# Reshaping a nanobody against an Aspergillus inhibitor I9 domain

The target is an inhibitor I9 domain-containing protein from Aspergillus subgen. Circumdati.

Target sequence: MPVIVYVADREMFRDDDSIFHEILASHGIQKGDYEVELYATFPMLIFDELSDDVISELETIEVVQIERVD

Starting nanobody, numbered sequentially along the chain: EVQLLESGGGLVQPGGSLRLSCAASGRIGHILLMAWFRQAPGKERELVSEIAGRINTYYADSVKGRFTISRDNSKNTLYLQMNSLKPEDTAVYYCNADVLYRSDKESYWGQGTLVTVSS

The predicted pose of the binder on its target:
Amino acid sequence: MPVIVYVADREMFRDDDSIFHEILASHGIQKGDYEVELYATFPMLIFDELSDDVISELETIEVVQIERVD
Amino acid sequence: EVQLLESGGGLVQPGGSLRLSCAASGRIGHILLMAWFRQAPGKERELVSEIAGRINTYYADSVKGRFTISRDNSKNTLYLQMNSLKPEDTAVYYCNADVLYRSDKESYWGQGTLVTVSS
Repeated sequence: MPVIVYVADREMFRDDDSIFHEILASHGIQKGDYEVELYATFPMLIFDELSDDVISELETIEVVQIERVD
Repeated sequence: EVQLLESGGGLVQPGGSLRLSCAASGRIGHILLMAWFRQAPGKERELVSEIAGRINTYYADSVKGRFTISRDNSKNTLYLQMNSLKPEDTAVYYCNADVLYRSDKESYWGQGTLVTVSS
């Protein structure tokens, strides 16, 4: 079940030490484990799957929007 | 597969307003982003504005503060509200959508709608 993660803050994504990347790293998710689309000025990350725990943590970040693809 | 149909173009005086619409139809899948491009006579096509998801928006510097992009997901329709129009905004405006269908990401374009800003 694919999951789309939108980050509406470019610096949140660019900063390797941001809370966004800290959450991903804490669950073993590294750069290269997801597809990044650069058409938008804000990154859009495409995951083949993403656990509910990771989704819940990412959603605490105000600039993060998550969509599940049915 | 996916068809994009623009509407709302026309002739308007400088300082006027227009609202463009782009209706998506067919086997849409999941829309990753939608965008408006424009092409003036003798110029290259340029990105005007795009929206990813519900809230991630981009505007070219030349239109910031005057144009507003929005999306109605229930109708699979993209809008561009254009205010304070200038002759320099004269162009054919094209709708673009990137969609995810199963594992495939594909890009689609509309046929365009003409906007003329002139006295």

All structures and binding effects described here come from computation, and none has been measured.

## The strands carrying E37 and E67

The first variant makes the change K105->H in the binder's CDR3, and predicted binding stays about the same. The lysine forms a salt bridge with target E37, while histidine offers it a hydrogen bond. Either polar partner seems acceptable, and the starting design remains the template, the best design so far, on which each variant is built.

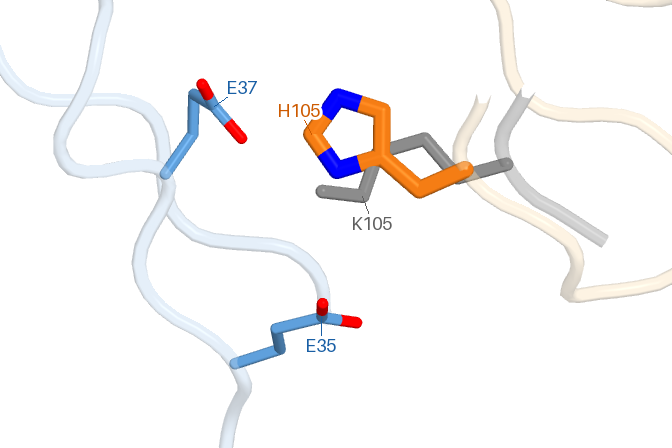
K105->H beside target E35 and E37, with the old side chain in gray, the new one in orange and target residues in blue. In every panel, a dashed line is a polar contact in that particular model; a bond that most other predictions lack is treated as absent in the text.

I31->V, in CDR1, is also neutral in the calculation. Isoleucine only grazes target Y6, and valine only grazes Y6 and E67, so there is little to lose. A new backbone hydrogen bond from binder I55 to target Q65 brings no evident benefit.

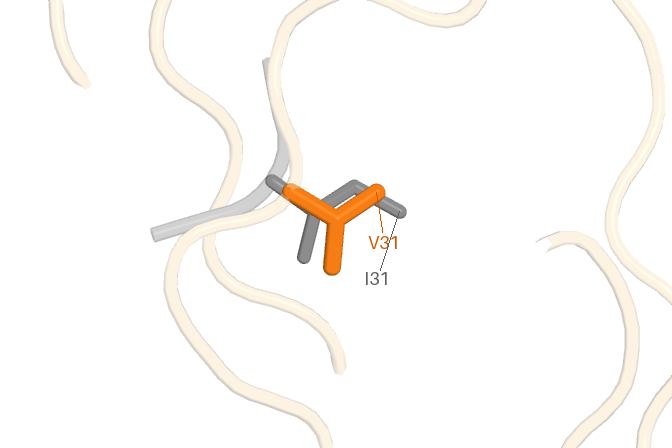
I31->V, with no target residue near enough to be drawn.

In CDR2, G53->D gives a poorer predicted binder. The glycine lies lightly against target Y6, Q65 and E67. The variant cannot be placed reliably, but aspartate plausibly adds unwelcome bulk and a negative charge near E67.

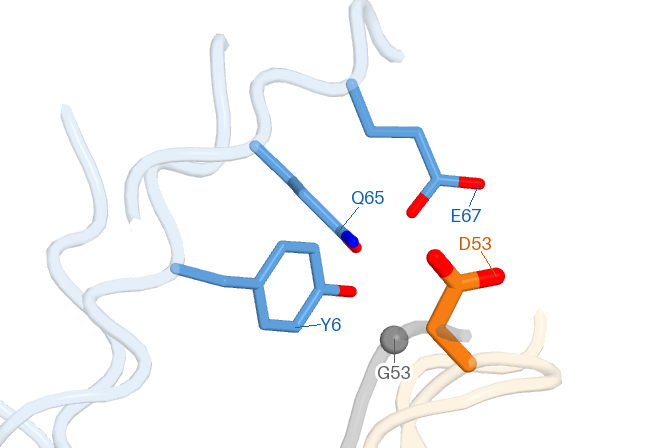
G53->D with target Y6, Q65 and E67.

Back in CDR1, H30->K is expected to reduce affinity. The histidine hydrogen-bonds to target E67 and rests against both E67 and V69. Lysine might seem a natural partner for a glutamate, yet it yields no trustworthy model of the complex.

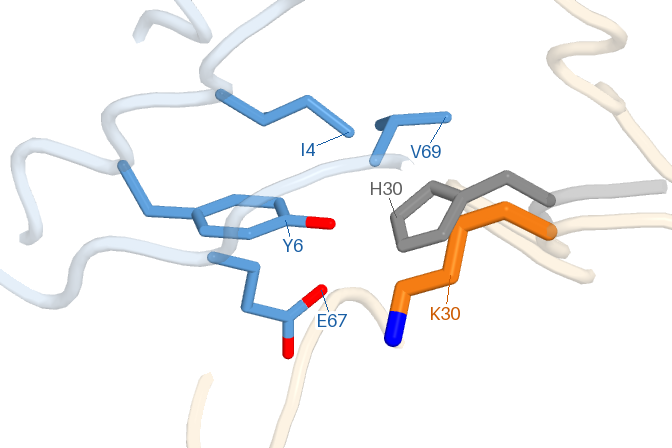
H30->K among target I4, Y6, E67 and V69.

H30->R is likewise disfavored by the calculation, and its binding geometry is uncertain. Together, the two variants suggest that a flexible positive side chain cannot replace a compact ring that provides both a hydrogen bond and a packing surface. The template keeps H30.

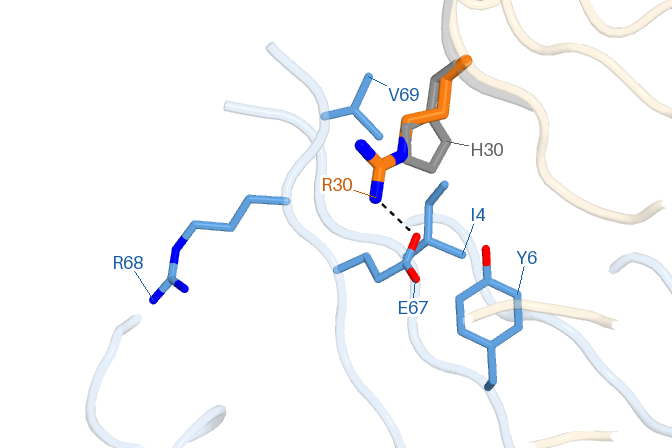
H30->R with target I4, Y6, E67, R68 and V69.

## The loop from Y39 to F42

N56->W, in CDR2, makes little predicted difference. The asparagine sits against target F42, where an aromatic neighbor could in principle pack well. The tryptophan variant has no dependable placement, however, so the tie says little about its contacts, and N56 stays.

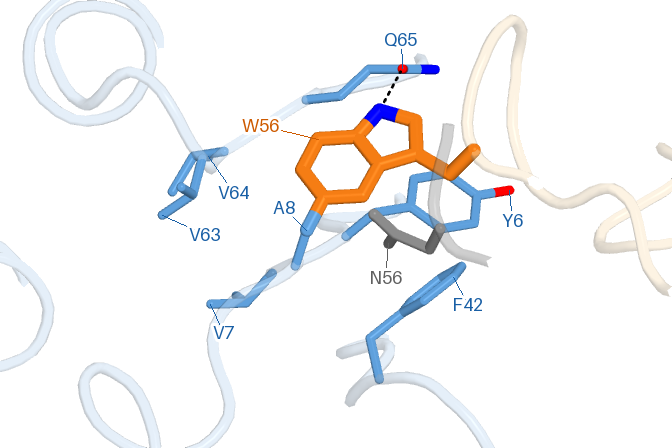
N56->W near target Y6, A8, F42 and Q65.

The next variant combines H30->N with E50->R, and the predicted effect is negative. It replaces both the histidine that meets target E67 and a CDR2 glutamate that hydrogen-bonds to the backbone of target A40 and T41. Arginine is poorly suited to accepting such bonds, but with paired changes and an unresolved complex, neither can be singled out.

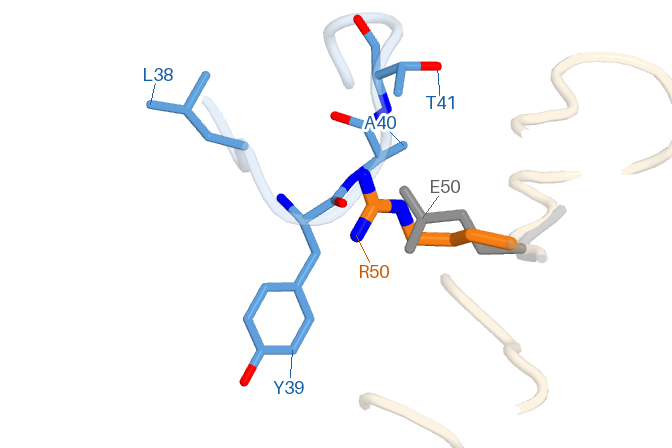
E50->R, laid onto the earlier design's pose, with target L38, Y39, A40 and T41.

With Y58->W, expected affinity is essentially unchanged. Both aromatic rings lean on target T41, and the larger one finds no additional partner. The template retains tyrosine.

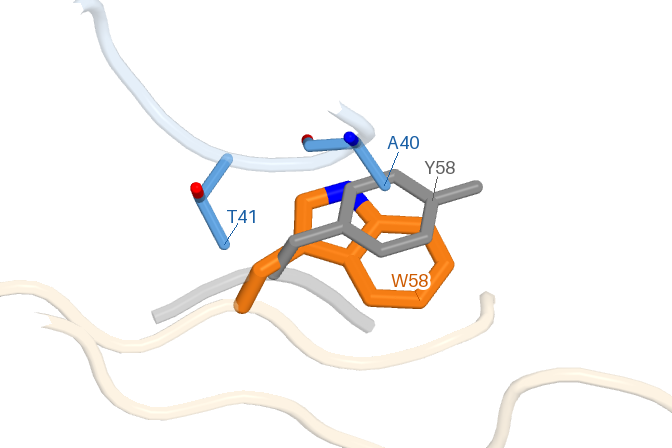
Y58->W beside target A40 and T41.

A52->I produces a poorer predicted binder. This CDR2 alanine fits against target Y6, and a branched side chain may be too large for the space. That remains an inference, since the variant's position on the target is unclear.

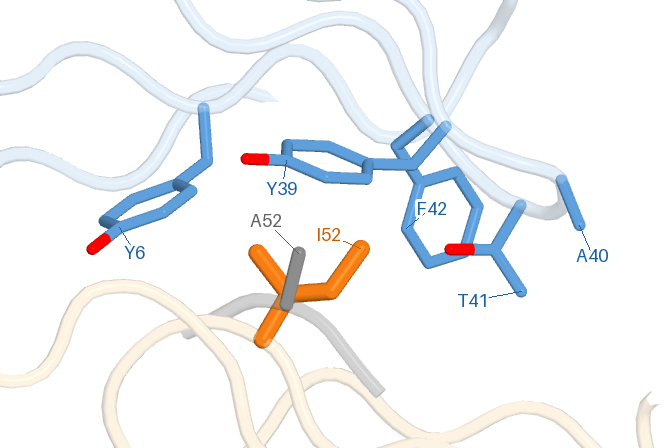
A52->I with target Y6 and the loop from Y39 to F42.

The calculation disfavors Y58->N. No reliable complex emerges, but asparagine lacks the broad face that tyrosine and tryptophan both present to target T41.

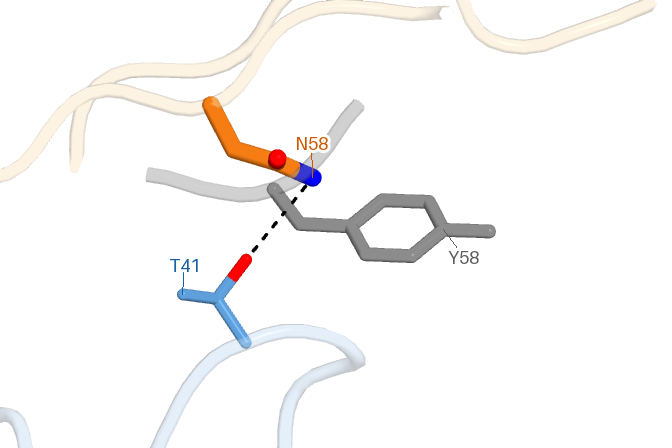
Y58->N next to target T41.

Y58->R is also expected to reduce affinity, again without a convincing bound arrangement. Arginine is large, so size alone does not appear to be enough. The shared preference seems to be for an aromatic ring against target T41.

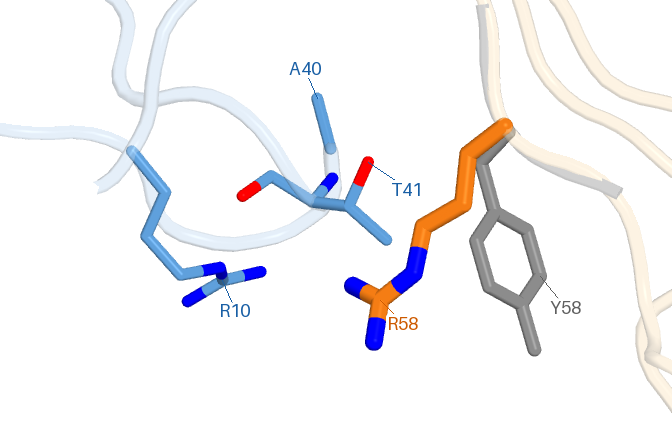
Y58->R, overlaid on the earlier design's pose, with target R10, A40 and T41.

For N56->E, the predicted effect is negative. Its contacts cannot be read with confidence, though a charge beside the nonpolar ring of target F42 could be costly where neutral asparagine and tryptophan are tolerated. The starting design is still the template.

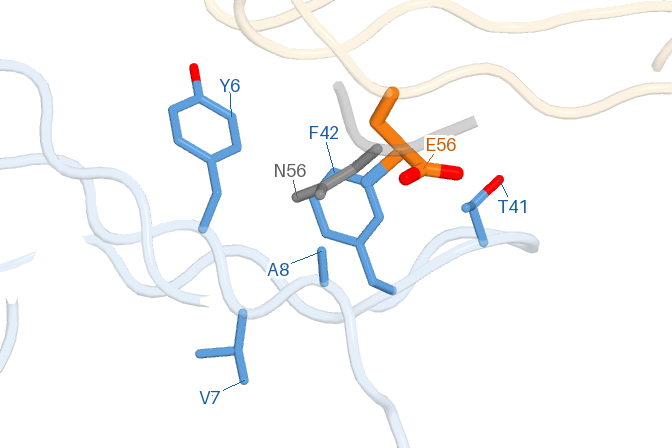
N56->E with target Y6, V7, A8, T41 and F42.

## Around Y39 and Q65

D98->L, in CDR3, is expected to enhance affinity. The aspartate touches target Y39 but also sits close to the like charge of target E37. Leucine packs against both, probably helping by removing repulsion and adding nonpolar surface. Elsewhere, binder N96 gains a hydrogen bond to Y39, and the backbone of binder I55 gains one to target Q65. This variant becomes the template.

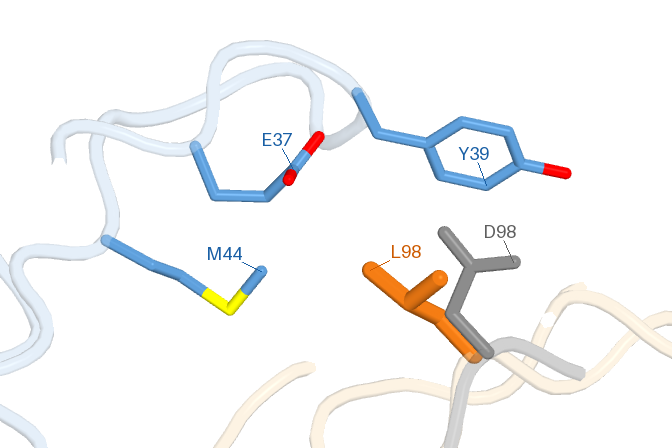
D98->L with target E37, Y39 and M44.

Making R54->E and I55->V together in CDR2 leaves predicted binding roughly level. Both original residues form backbone hydrogen bonds with target Q65. Afterward, valine only brushes Q65, and the new glutamate lies near the negative charge of target E67. These contacts look less favorable and do not explain the tie. Neither change is kept.

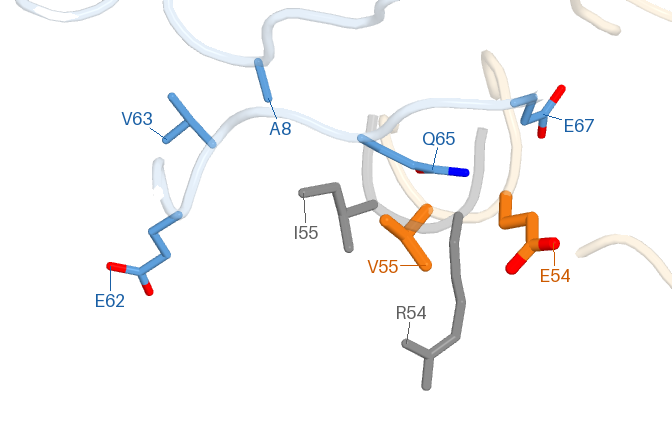
R54->E and I55->V near target E62, Q65 and E67.

S107->V, in CDR3, gives a better predicted binder. Serine hardly reaches target Y39, whereas valine settles against it. The branched nonpolar side chain likely helps cover a ring already flanked by binder L33 and L98. V107 joins L98 in the template.

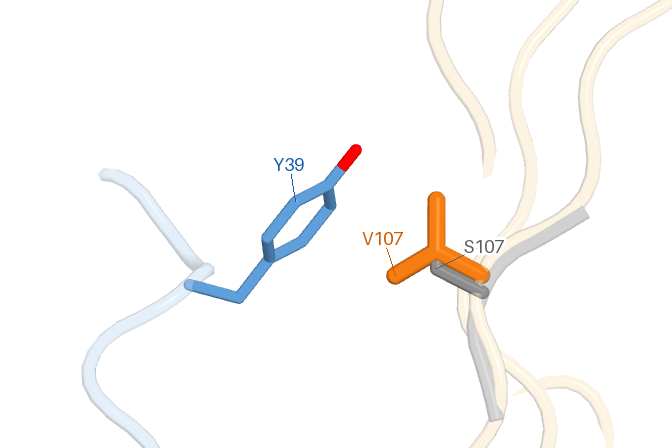
S107->V beside target Y39.

## Back at T41

Y58->N returns on the updated template and is disfavored once more. This time the contacts can be read: asparagine touches target T41 and even hydrogen-bonds to it. However, binder H30 loses its packing against target E67, and binder R54 and I55 lose their backbone bonds to target Q65, although R54 gains one to E67. The aromatic ring may therefore help seat the wider interface in a way that a local hydrogen bond cannot.

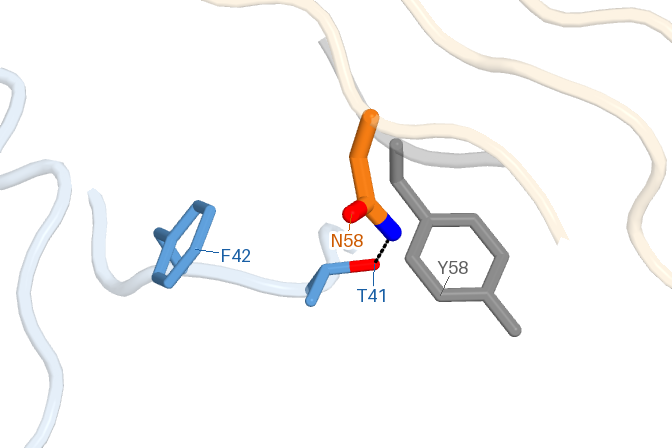
Y58->N with target T41 and F42.

E50->S has a strongly negative predicted effect. The glutamate lies against target A40 and T41, hydrogen-bonding to both the backbone and the side chain of T41. Serine manages only a bond to the A40 backbone. It is probably too short to grip this loop as the carboxylate does, and E50 stays.

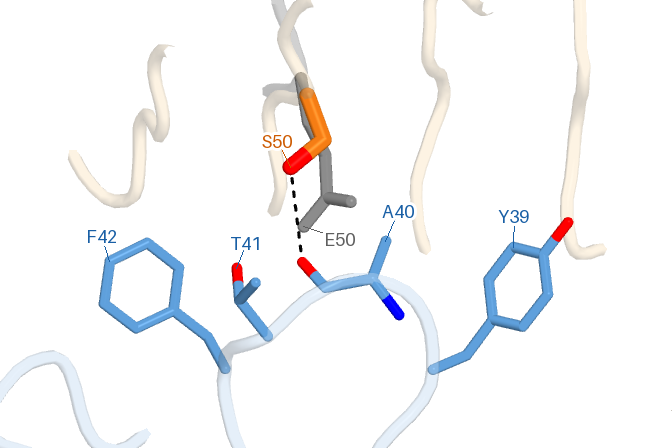
E50->S facing target Y39, A40, T41 and F42.

## The I46 patch and the V64 strand edge

The next variant carries L32->M in CDR1 with L100->Y and K105->R in CDR3, and the calculation favors it. Methionine preserves the leucine's contacts with target I4 and M44 and its backbone bond to target Y6, while extending to target I46. At binder position 100, leucine only skims target I4 and V69, but tyrosine lies against P2, I46 and V69. Arginine keeps the lysine's salt bridges to target E35 and E37 and also reaches I46. Binder H30 picks up contact with I4.

Fuller coverage of this nonpolar patch is a likely explanation, though the credit cannot be divided among the changes. All three enter the template.

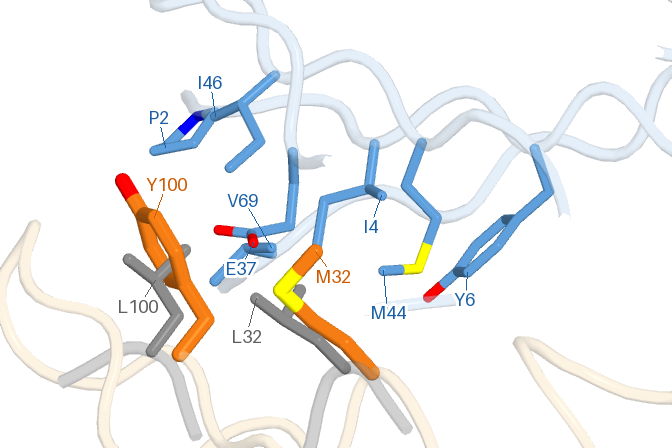
L32->M and L100->Y among target P2, I4, Y6, E37, M44, I46 and V69.

I55->R in CDR2, paired with E106->Y in CDR3, is expected to enhance affinity. In the current template, isoleucine makes only slight contact with target Q65. Arginine lies along Q65, bonds to it through its own backbone, and hydrogen-bonds to the backbone of target V64. Binder A52 and N56 also gain hydrogen bonds to Q65.

Neither residue at binder position 106 touches the target consistently. The visible gains are therefore in CDR2, but an indirect contribution from Y106, such as removing a negative charge near an acidic target, cannot be excluded. Both changes are kept.

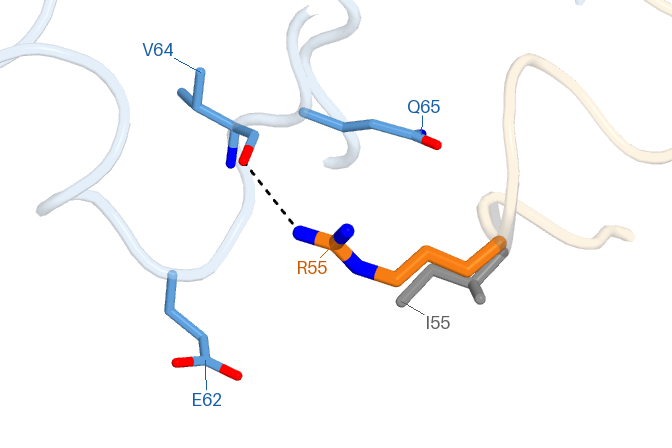
I55->R with target E62, V64 and Q65.

## The assembled interface

That last variant is the best design overall, carrying L32->M, I55->R, D98->L, L100->Y, K105->R, E106->Y and S107->V. It is a far better predicted binder than the starting nanobody, and its interface is modelled with confidence.

Final sequence: EVQLLESGGGLVQPGGSLRLSCAASGRIGHIMLMAWFRQAPGKERELVSEIAGRRNTYYADSVKGRFTISRDNSKNTLYLQMNSLKPEDTAVYYCNALVYYRSDRYVYWGQGTLVTVSS

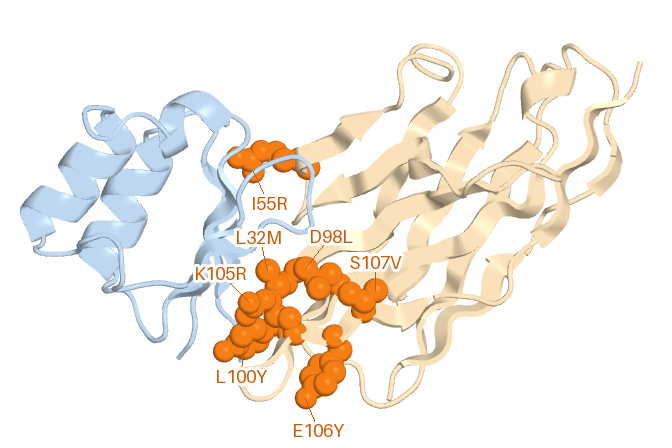
The final complex, with the target in pale blue, the binder in pale orange and side chains that differ from the start as orange spheres.

## What this target wants

The predictions favor nonpolar cover for target Y39, with the clearest evidence coming from leucine at binder position 98 and valine at 107. They also favor filling the target patch of P2, I4, M44, I46 and V69 with M32 and Y100, assessed only as a group with R105.

Polar contacts frame these surfaces. The calculations prefer glutamate at binder position 50 to hold the target's A40 and T41 loop, an aromatic ring at 58 against T41, and histidine at 30 against E67 and V69. In the final model, binder R105 pairs with target E35 and E37, R54 pairs with E67, and R55 and its CDR2 neighbors hydrogen-bond along V64 to I66.

The predictions argue against acidic side chains at binder positions 53, 56 and 98, against extra bulk at the small A52 and G53, and against shortening E50 or giving up the ring at 58. Even on this acidic target, positive charge needs the right location: arginine features at 55 and 105 in the best design, but is disfavored at 30 and 58.